Side-chain swaps in a minibinder for a molybdopterin-binding oxidoreductase

A glutamate on a helix of the target sits at the busiest point of this site, with prolines, leucines and further acidic residues nearby. The target is a molybdopterin-binding oxidoreductase from Natrialbaceae, possibly just one domain of it, and the binder is a 76-residue miniprotein.

Target sequence: MRDPLLPSLDRPIHLVGDRQVTVTEADLVELPLRSREIEIVCATGDRYTERWQGIPIPELLDLMDPSPETTHLLVDSRDGHRVCIDVETALEGLLAVARDDDPLSTIGDYETRFVATGATGPRTVKGVAHIEAKTLAPDDDPETYERLAPPE

Starting binder: MSRRRRRFRRELRDARAREIFDRFLAYYRGETDDPEKKDEITDALVRVMRRLLRSRWPVRQFPMRLYKRARRVLRQ

Every structure here is modeled, and every verdict on binding is a prediction drawn from those models, not a measurement.

That glutamate is the target's Glu88. The binder's second helix lies against it, while its fourth helix runs past the target's Asp62 and the loop from Asp65 to Thr70. Each candidate is made from the best design so far, the incumbent, and compared with it.

The first candidate swaps Ala15 to Pro, Arg23 to His and Tyr67 to Phe. Ala15 makes no lasting contact, Arg23 forms salt bridges with the target's Glu88 and Glu92, and Tyr67 hydrogen-bonds to its Asp62 while resting on Pro58, Leu61 and Leu91. Do these swaps weaken or strengthen the predicted grip? They strengthen it, and all three are carried forward. His23 hydrogen-bonds to both glutamates, Phe67 keeps the nonpolar contacts, and Pro15 stays clear of the target. The tyrosine hydroxyl seems dispensable, but no single swap can be credited.

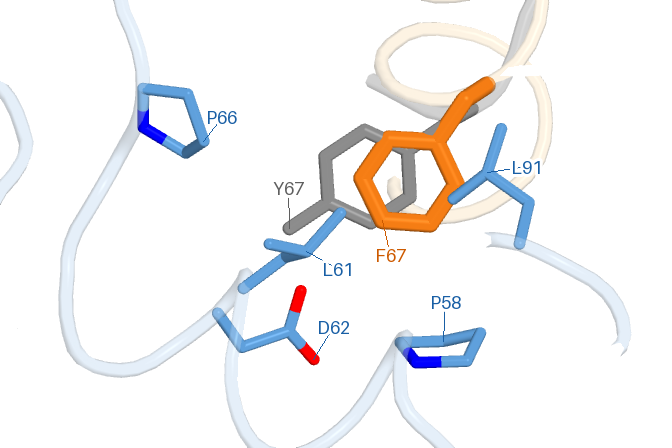
Tyr67 to Phe, with the old side chain gray, the new one orange, and the target's Pro58, Leu61, Asp62 and Leu91 blue. Here and below, any dashes link polar atoms that lie close in one sampled model; the text counts only contacts that most of the models share.

Lys68 forms a salt bridge with the target's Asp65 and a hydrogen bond to the backbone of Pro66. Is the Lys68 to Ala variant predicted to bind more strongly? No, far more weakly, with no reliable placement on the target. A methyl group can make neither bond, which probably leaves this loop poorly held.

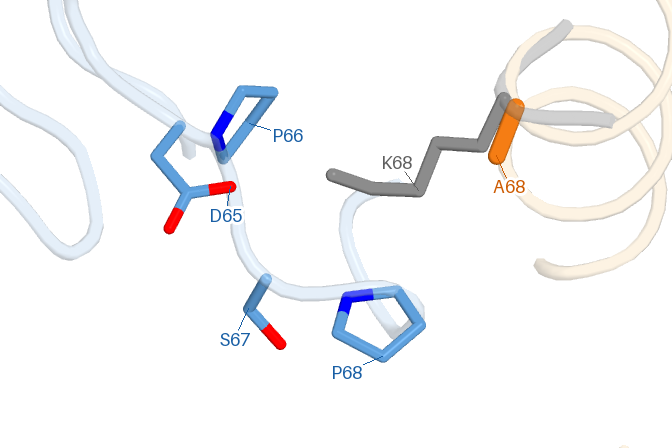
Lys68 to Ala beside the target's Asp65, Pro66, Ser67 and Pro68.

Phe24 leans on the target's Glu88 and Leu91, Met64 nestles among its Pro66, Pro68, Thr70 and Val87, and Lys68 holds its Asp65. Is predicted binding lower or higher after Phe24 to Tyr, Met64 to Arg and Lys68 to Leu? Much lower, and the model cannot settle on a complex. A charge in the methionine's largely nonpolar pocket and the lost salt bridge are both plausible causes.

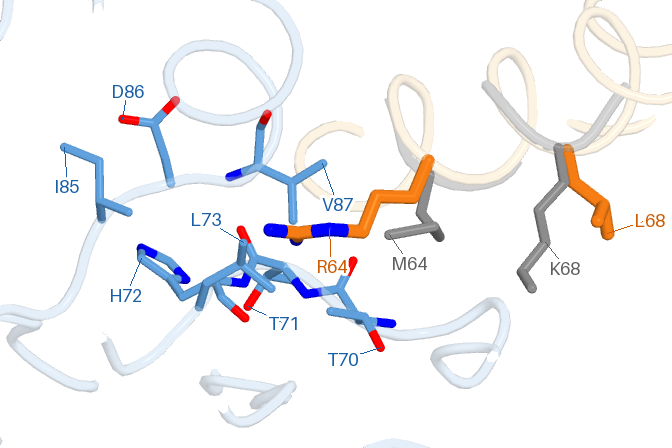
Met64 to Arg and Lys68 to Leu, overlaid on the earlier design's pose, near the target's Thr70, Thr71 and Val87.

Arg60 lies along the target's Thr71, Ala137 and Pro138 and hydrogen-bonds to the backbone of Leu136. Does Arg60 to Met weaken or strengthen the modeled grip? It weakens it greatly, leaving the binding mode uncertain. Methionine is long and flexible too, so the missing feature is probably arginine's charged, hydrogen-bonding tip.

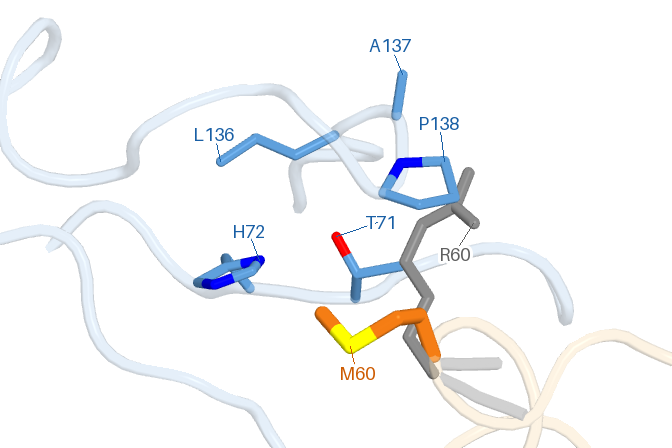
Arg60 to Met beside the target's Thr71, Leu136, Ala137 and Pro138.

The next candidate swaps His23 to Phe, Phe24 to Ile and Met64 to Phe. The first two old residues meet the target's Glu88, and the third fills the pocket by its Val87. Is this variant predicted to bind more strongly? No, much more weakly, and without a trustworthy pose. Phenylalanine cannot supply the hydrogen bonds of His23 and may crowd the Met64 pocket, though the effects cannot be separated.

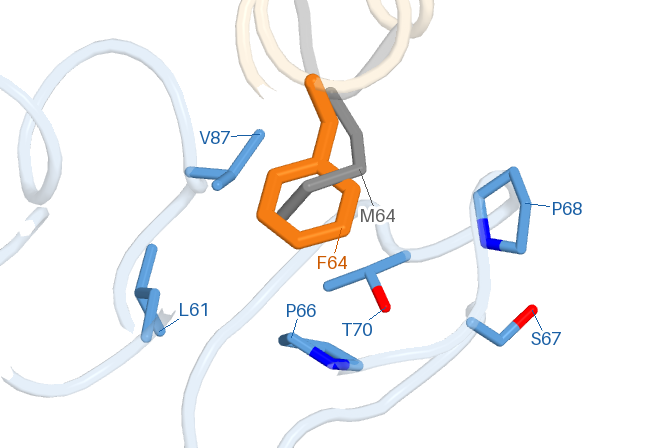
Met64 to Phe among the target's Pro66, Pro68, Thr70 and Val87.

Gln61 rests against the target's Glu69. Is computed binding lower or higher after Gln61 to Arg? Far lower. The arginine forms no salt bridge with Glu69 and lies against the target's Pro138 instead. The binder's Arg75 gains a bridge to Glu59, while its Pro63 loses touch with Glu88. The helix may have shifted, but these changes do not clearly explain so large a drop.

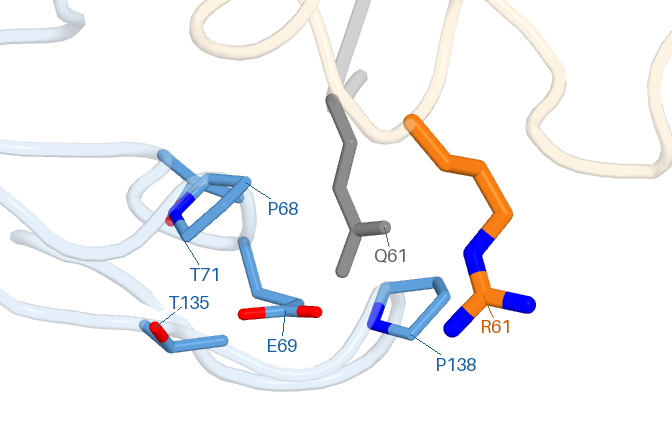
Gln61 to Arg near the target's Glu69 and Pro138.

His23 hydrogen-bonds to the target's Glu88 and Glu92. Does His23 to Tyr weaken or strengthen the predicted grip? It weakens it. Tyrosine touches both glutamates but bonds only to Glu92, and the binder's Pro63 again slips off Glu88. The longer ring seems less suited to serving both carboxylates.

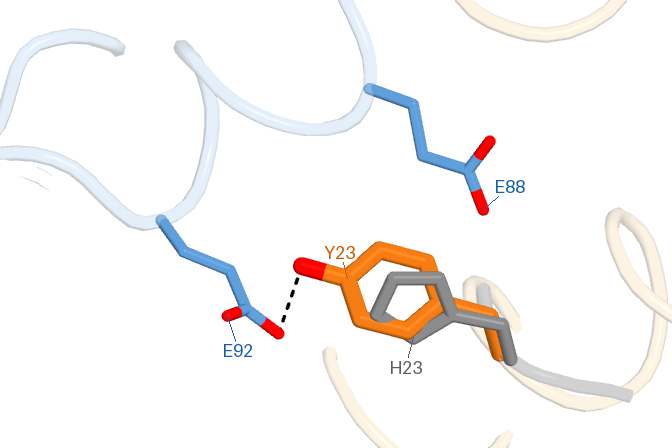
His23 to Tyr with the target's Glu88 and Glu92.

Met64 sits between the target's Val87 and the prolines of the neighboring loop. Is the Met64 to Gln variant predicted to bind more strongly? No, far more weakly, with no dependable docking. The side chains are similar in length, so the likely cost is burying a polar amide among mostly nonpolar groups.

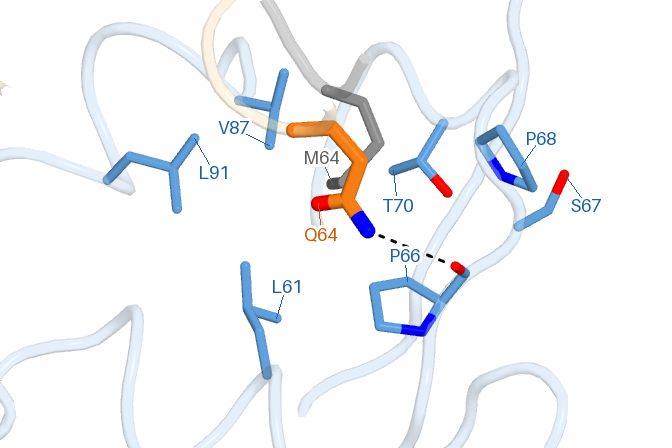
Met64 to Gln among the target's Pro66, Pro68, Thr70 and Val87.

Trp57 grazes the target's Glu69, Pro63 touches its Glu88, and Arg65 lies against its Pro68. Is modeled binding lower or higher after Trp57 to Tyr, Pro63 to Leu and Arg65 to Asn? Much lower, and no convincing complex emerges. Leucine may be too bulky for the proline's place, or the lost positive charge may matter beside this acidic surface.

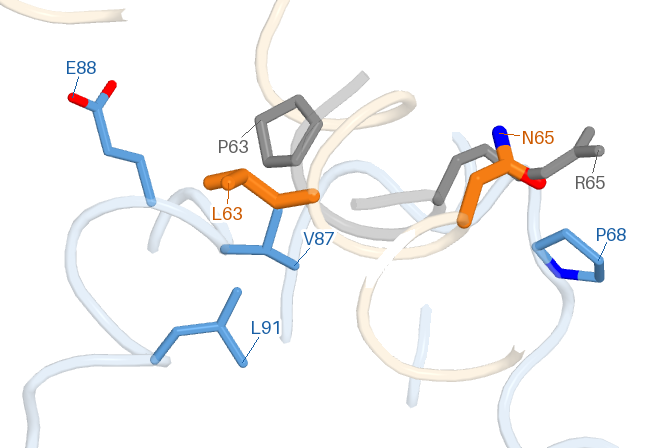
Pro63 to Leu and Arg65 to Asn near the target's Pro68, Val87 and Glu88.

His23 and Pro63 both meet the target's Glu88, and Met64 touches the adjacent Val87. Do His23 to Phe, Pro63 to Phe and Met64 to Ser weaken or strengthen the predicted grip? They weaken it severely, and the binder's position becomes uncertain. Lost hydrogen bonds, added bulk and an underfilled pocket could each contribute.

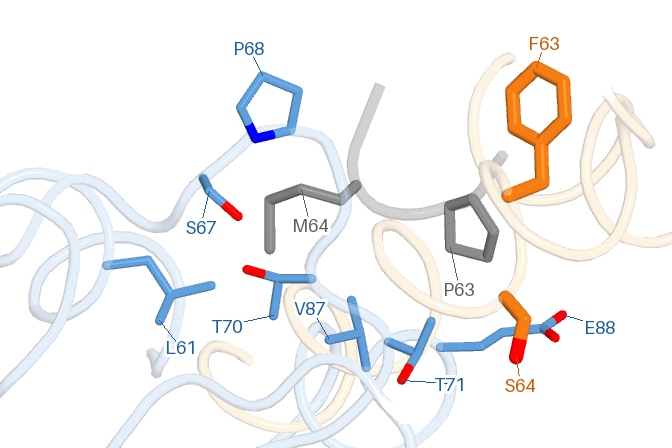
Met64 to Ser and Pro63 to Phe, overlaid on the earlier design's pose, near the target's Pro68, Val87 and Glu88.

Arg71 touches the target's Pro58 and forms salt bridges with its Glu59 and Asp62. Is the Arg71 to Gln variant predicted to bind more strongly? No, it appears comparable, so the incumbent stays. Glutamine hydrogen-bonds to Asp62, and elsewhere the binder's Tyr27 loses its bond to the target's Arg36. The salt bridges may be worth little, as is common where water competes for the charges.

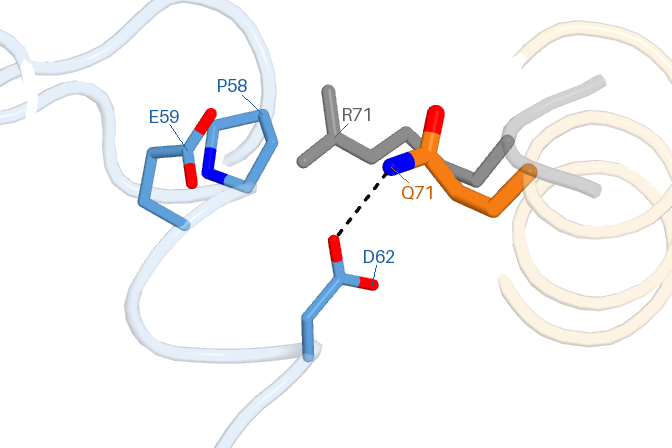
Arg71 to Gln with the target's Pro58, Glu59 and Asp62.

His23 bonds to the target's Glu88 and Glu92, Tyr27 to its Arg36, and Lys68 to its Asp65 and Pro66. Is predicted binding lower or higher after His23 to Arg, Tyr27 to Phe and Lys68 to Leu? Lower. Arg23 restores the original salt bridges, Phe27 lies against Arg36 and Glu92, and Leu68 touches only the target's Pro68. Given the earlier alanine result, losing the lysine's bonds is a reasonable suspect, although a complex still forms in the model.

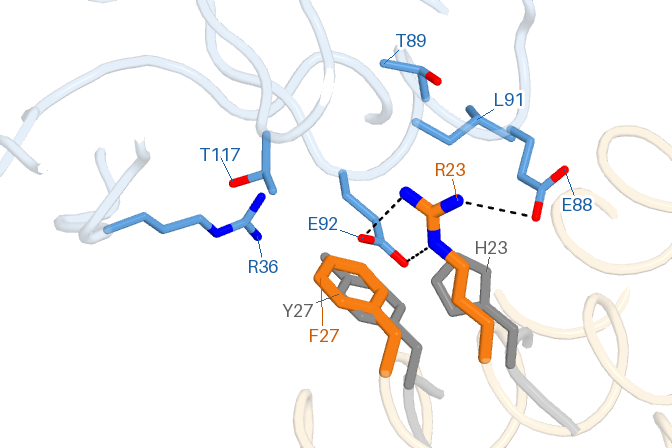
His23 to Arg and Tyr27 to Phe near the target's Arg36, Glu88 and Glu92.

Phe24 and Phe67 both touch the target's Leu91, and Arg60 bonds to the backbone of its Leu136. Do Phe24 to Met, Arg60 to Leu and Phe67 to Leu weaken or strengthen the computed grip? They weaken it sharply, with no credible pose. Losing Arg60 was already very costly alone, so this says little about the two rings.

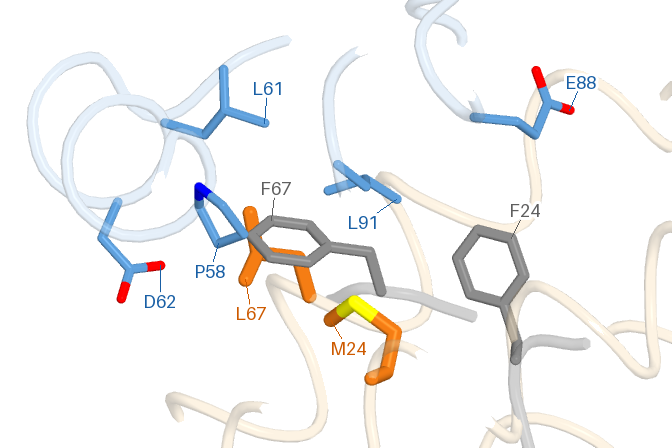
Phe67 to Leu and Phe24 to Met near the target's Pro58, Leu61, Glu88 and Leu91.

Tyr27 bonds to the target's Arg36, Trp57 skims its Glu69, and Met64 occupies the pocket by its Val87. Is a variant with Tyr27 to Leu, Trp57 to Ile and Met64 to Leu predicted to bind more strongly? No, it appears comparable and is not kept. Leu64 retains the methionine's contacts, suggesting that the pocket accepts another aliphatic side chain of similar size. Leu27 only brushes the target's Glu92, and Ile57 makes no lasting contact. The binder's His23 lets go of Glu88, while its Arg60 gains a bond to the backbone of Pro138.

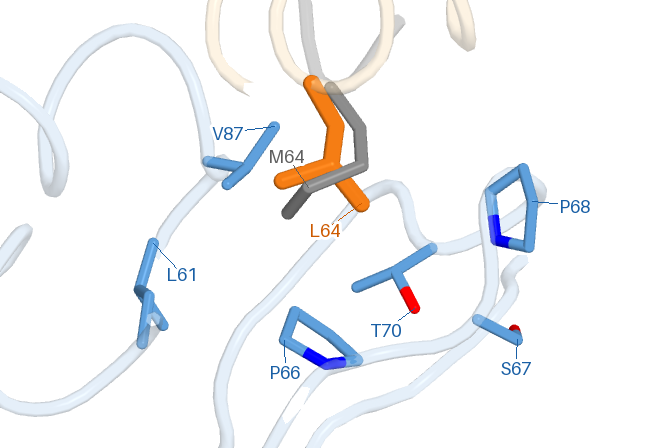
Met64 to Leu among the target's Pro66, Pro68, Thr70 and Val87.

Pro63 touches the target's Glu88, Met64 lies against its Val87, and Arg75 pairs with its Asp62. Is predicted binding lower or higher after Pro63 to Ala, Met64 to Ile and Arg75 to Asp? Far lower, with no well-defined complex. Aspartate would face a like charge, and isoleucine's early branch may fit the pocket poorly, but neither is tested alone.

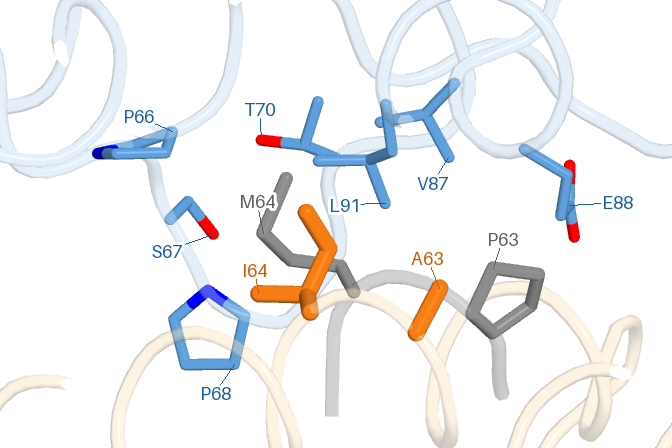
Met64 to Ile and Pro63 to Ala near the target's Pro66, Pro68, Val87 and Glu88.

Arg60 reaches across the target's Thr71 and Pro138 and bonds to the backbone of Leu136. Does Arg60 to Val weaken or strengthen the modeled grip? It weakens it greatly, and the docking is unreliable. Like methionine, valine has no side-chain donor for that backbone, and it is probably too short as well.

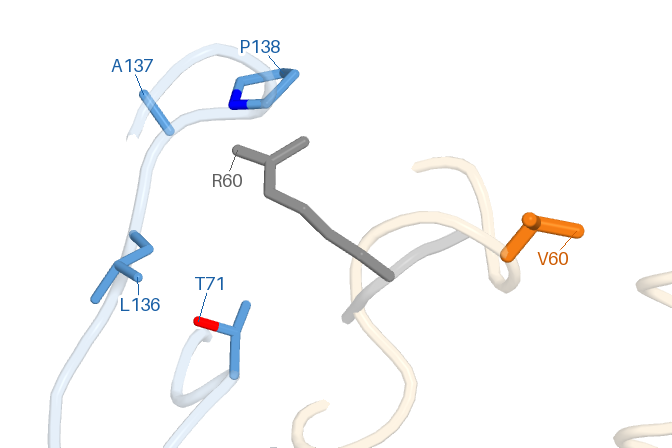
Arg60 to Val, overlaid on the earlier design's pose, with the target's Thr71, Leu136, Ala137 and Pro138.

Tyr27 hydrogen-bonds to the target's Arg36 and rests on its Glu92. Is the Tyr27 to His variant predicted to bind more strongly? Yes, and it becomes the incumbent. His27 itself has no lasting contact with the target. The gains lie elsewhere: the binder's Pro58 meets the target's Pro138, and Arg60 adds contact with His72 and a bond to the backbone of Ala137. The smaller ring may let the binder settle toward that loop, though the contacts do not establish why.

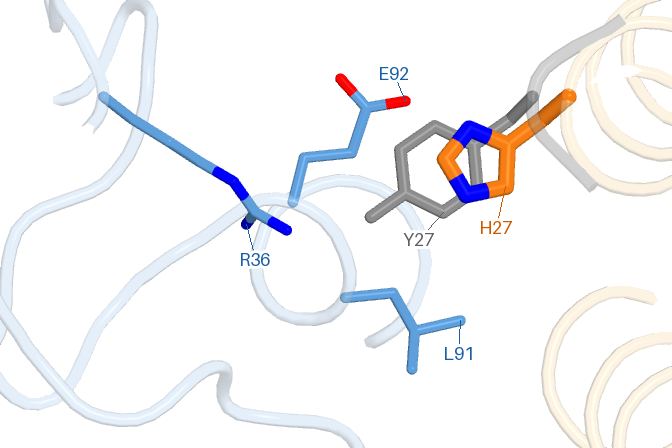
Tyr27 to His near the target's Arg36, Leu91 and Glu92.

Arg60 now bonds to the backbone of the target's Ala137, Pro138 and Asp140, Arg65 lies against its Pro68, and Arg71 pairs with its Glu59 and Asp62. Is predicted binding lower or higher after Arg60 to Tyr, Arg65 to Glu and Arg71 to Lys? Much lower, without a believable pose. Tyrosine probably cannot reproduce those backbone bonds, and glutamate brings negative charge toward an acidic surface, so the blame may be shared.

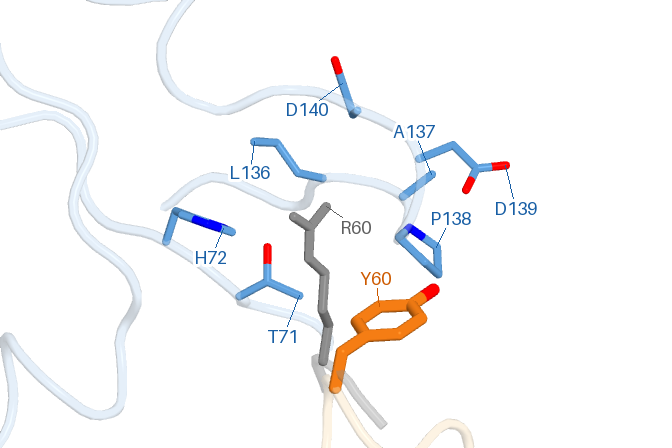
Arg60 to Tyr beside the target's His72, Ala137, Pro138 and Asp140.

The best design overall carries Ala15 to Pro, Arg23 to His, Tyr27 to His and Tyr67 to Phe. It is predicted to bind far better than the starting binder, and its interface is modeled with confidence.

Final binder: MSRRRRRFRRELRDPRAREIFDHFLAHYRGETDDPEKKDEITDALVRVMRRLLRSRWPVRQFPMRLFKRARRVLRQ

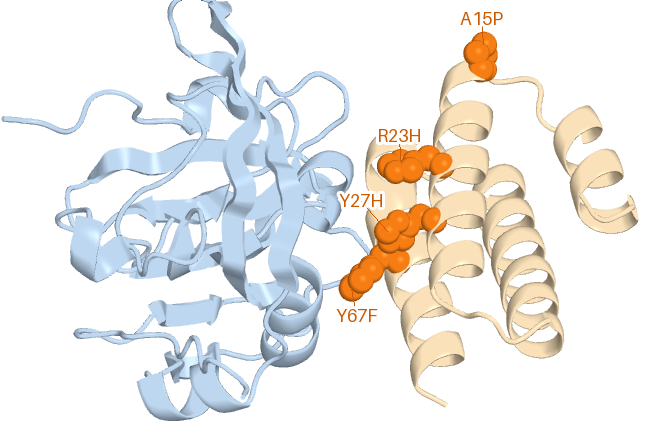
The final complex, with the target pale blue, the binder pale orange, and side chains that differ from the start as orange spheres.

The predictions favor a binder anchored on its fourth helix. They call for arginine at 60 to bond with the target's backbone around Pro138, methionine or perhaps leucine at 64 to fill the pocket by Val87, and lysine at 68 to hold Asp65 and Pro66. Phenylalanines at 24 and 67 cover the target's Leu91, and Pro63 sits by Glu88, though none of these is tested alone. On the second helix, histidine does better than tyrosine at 23, where it bonds to both target glutamates, and at 27, where direct contact seems unnecessary. Position 71 tolerates glutamine.

The models disfavor nonpolar replacements for the binder's Arg60, a polar side chain at 64, alanine at 68 and arginine at 61. Acidic residues at 65 or 75 also look unwise, though that evidence comes only from combined swaps.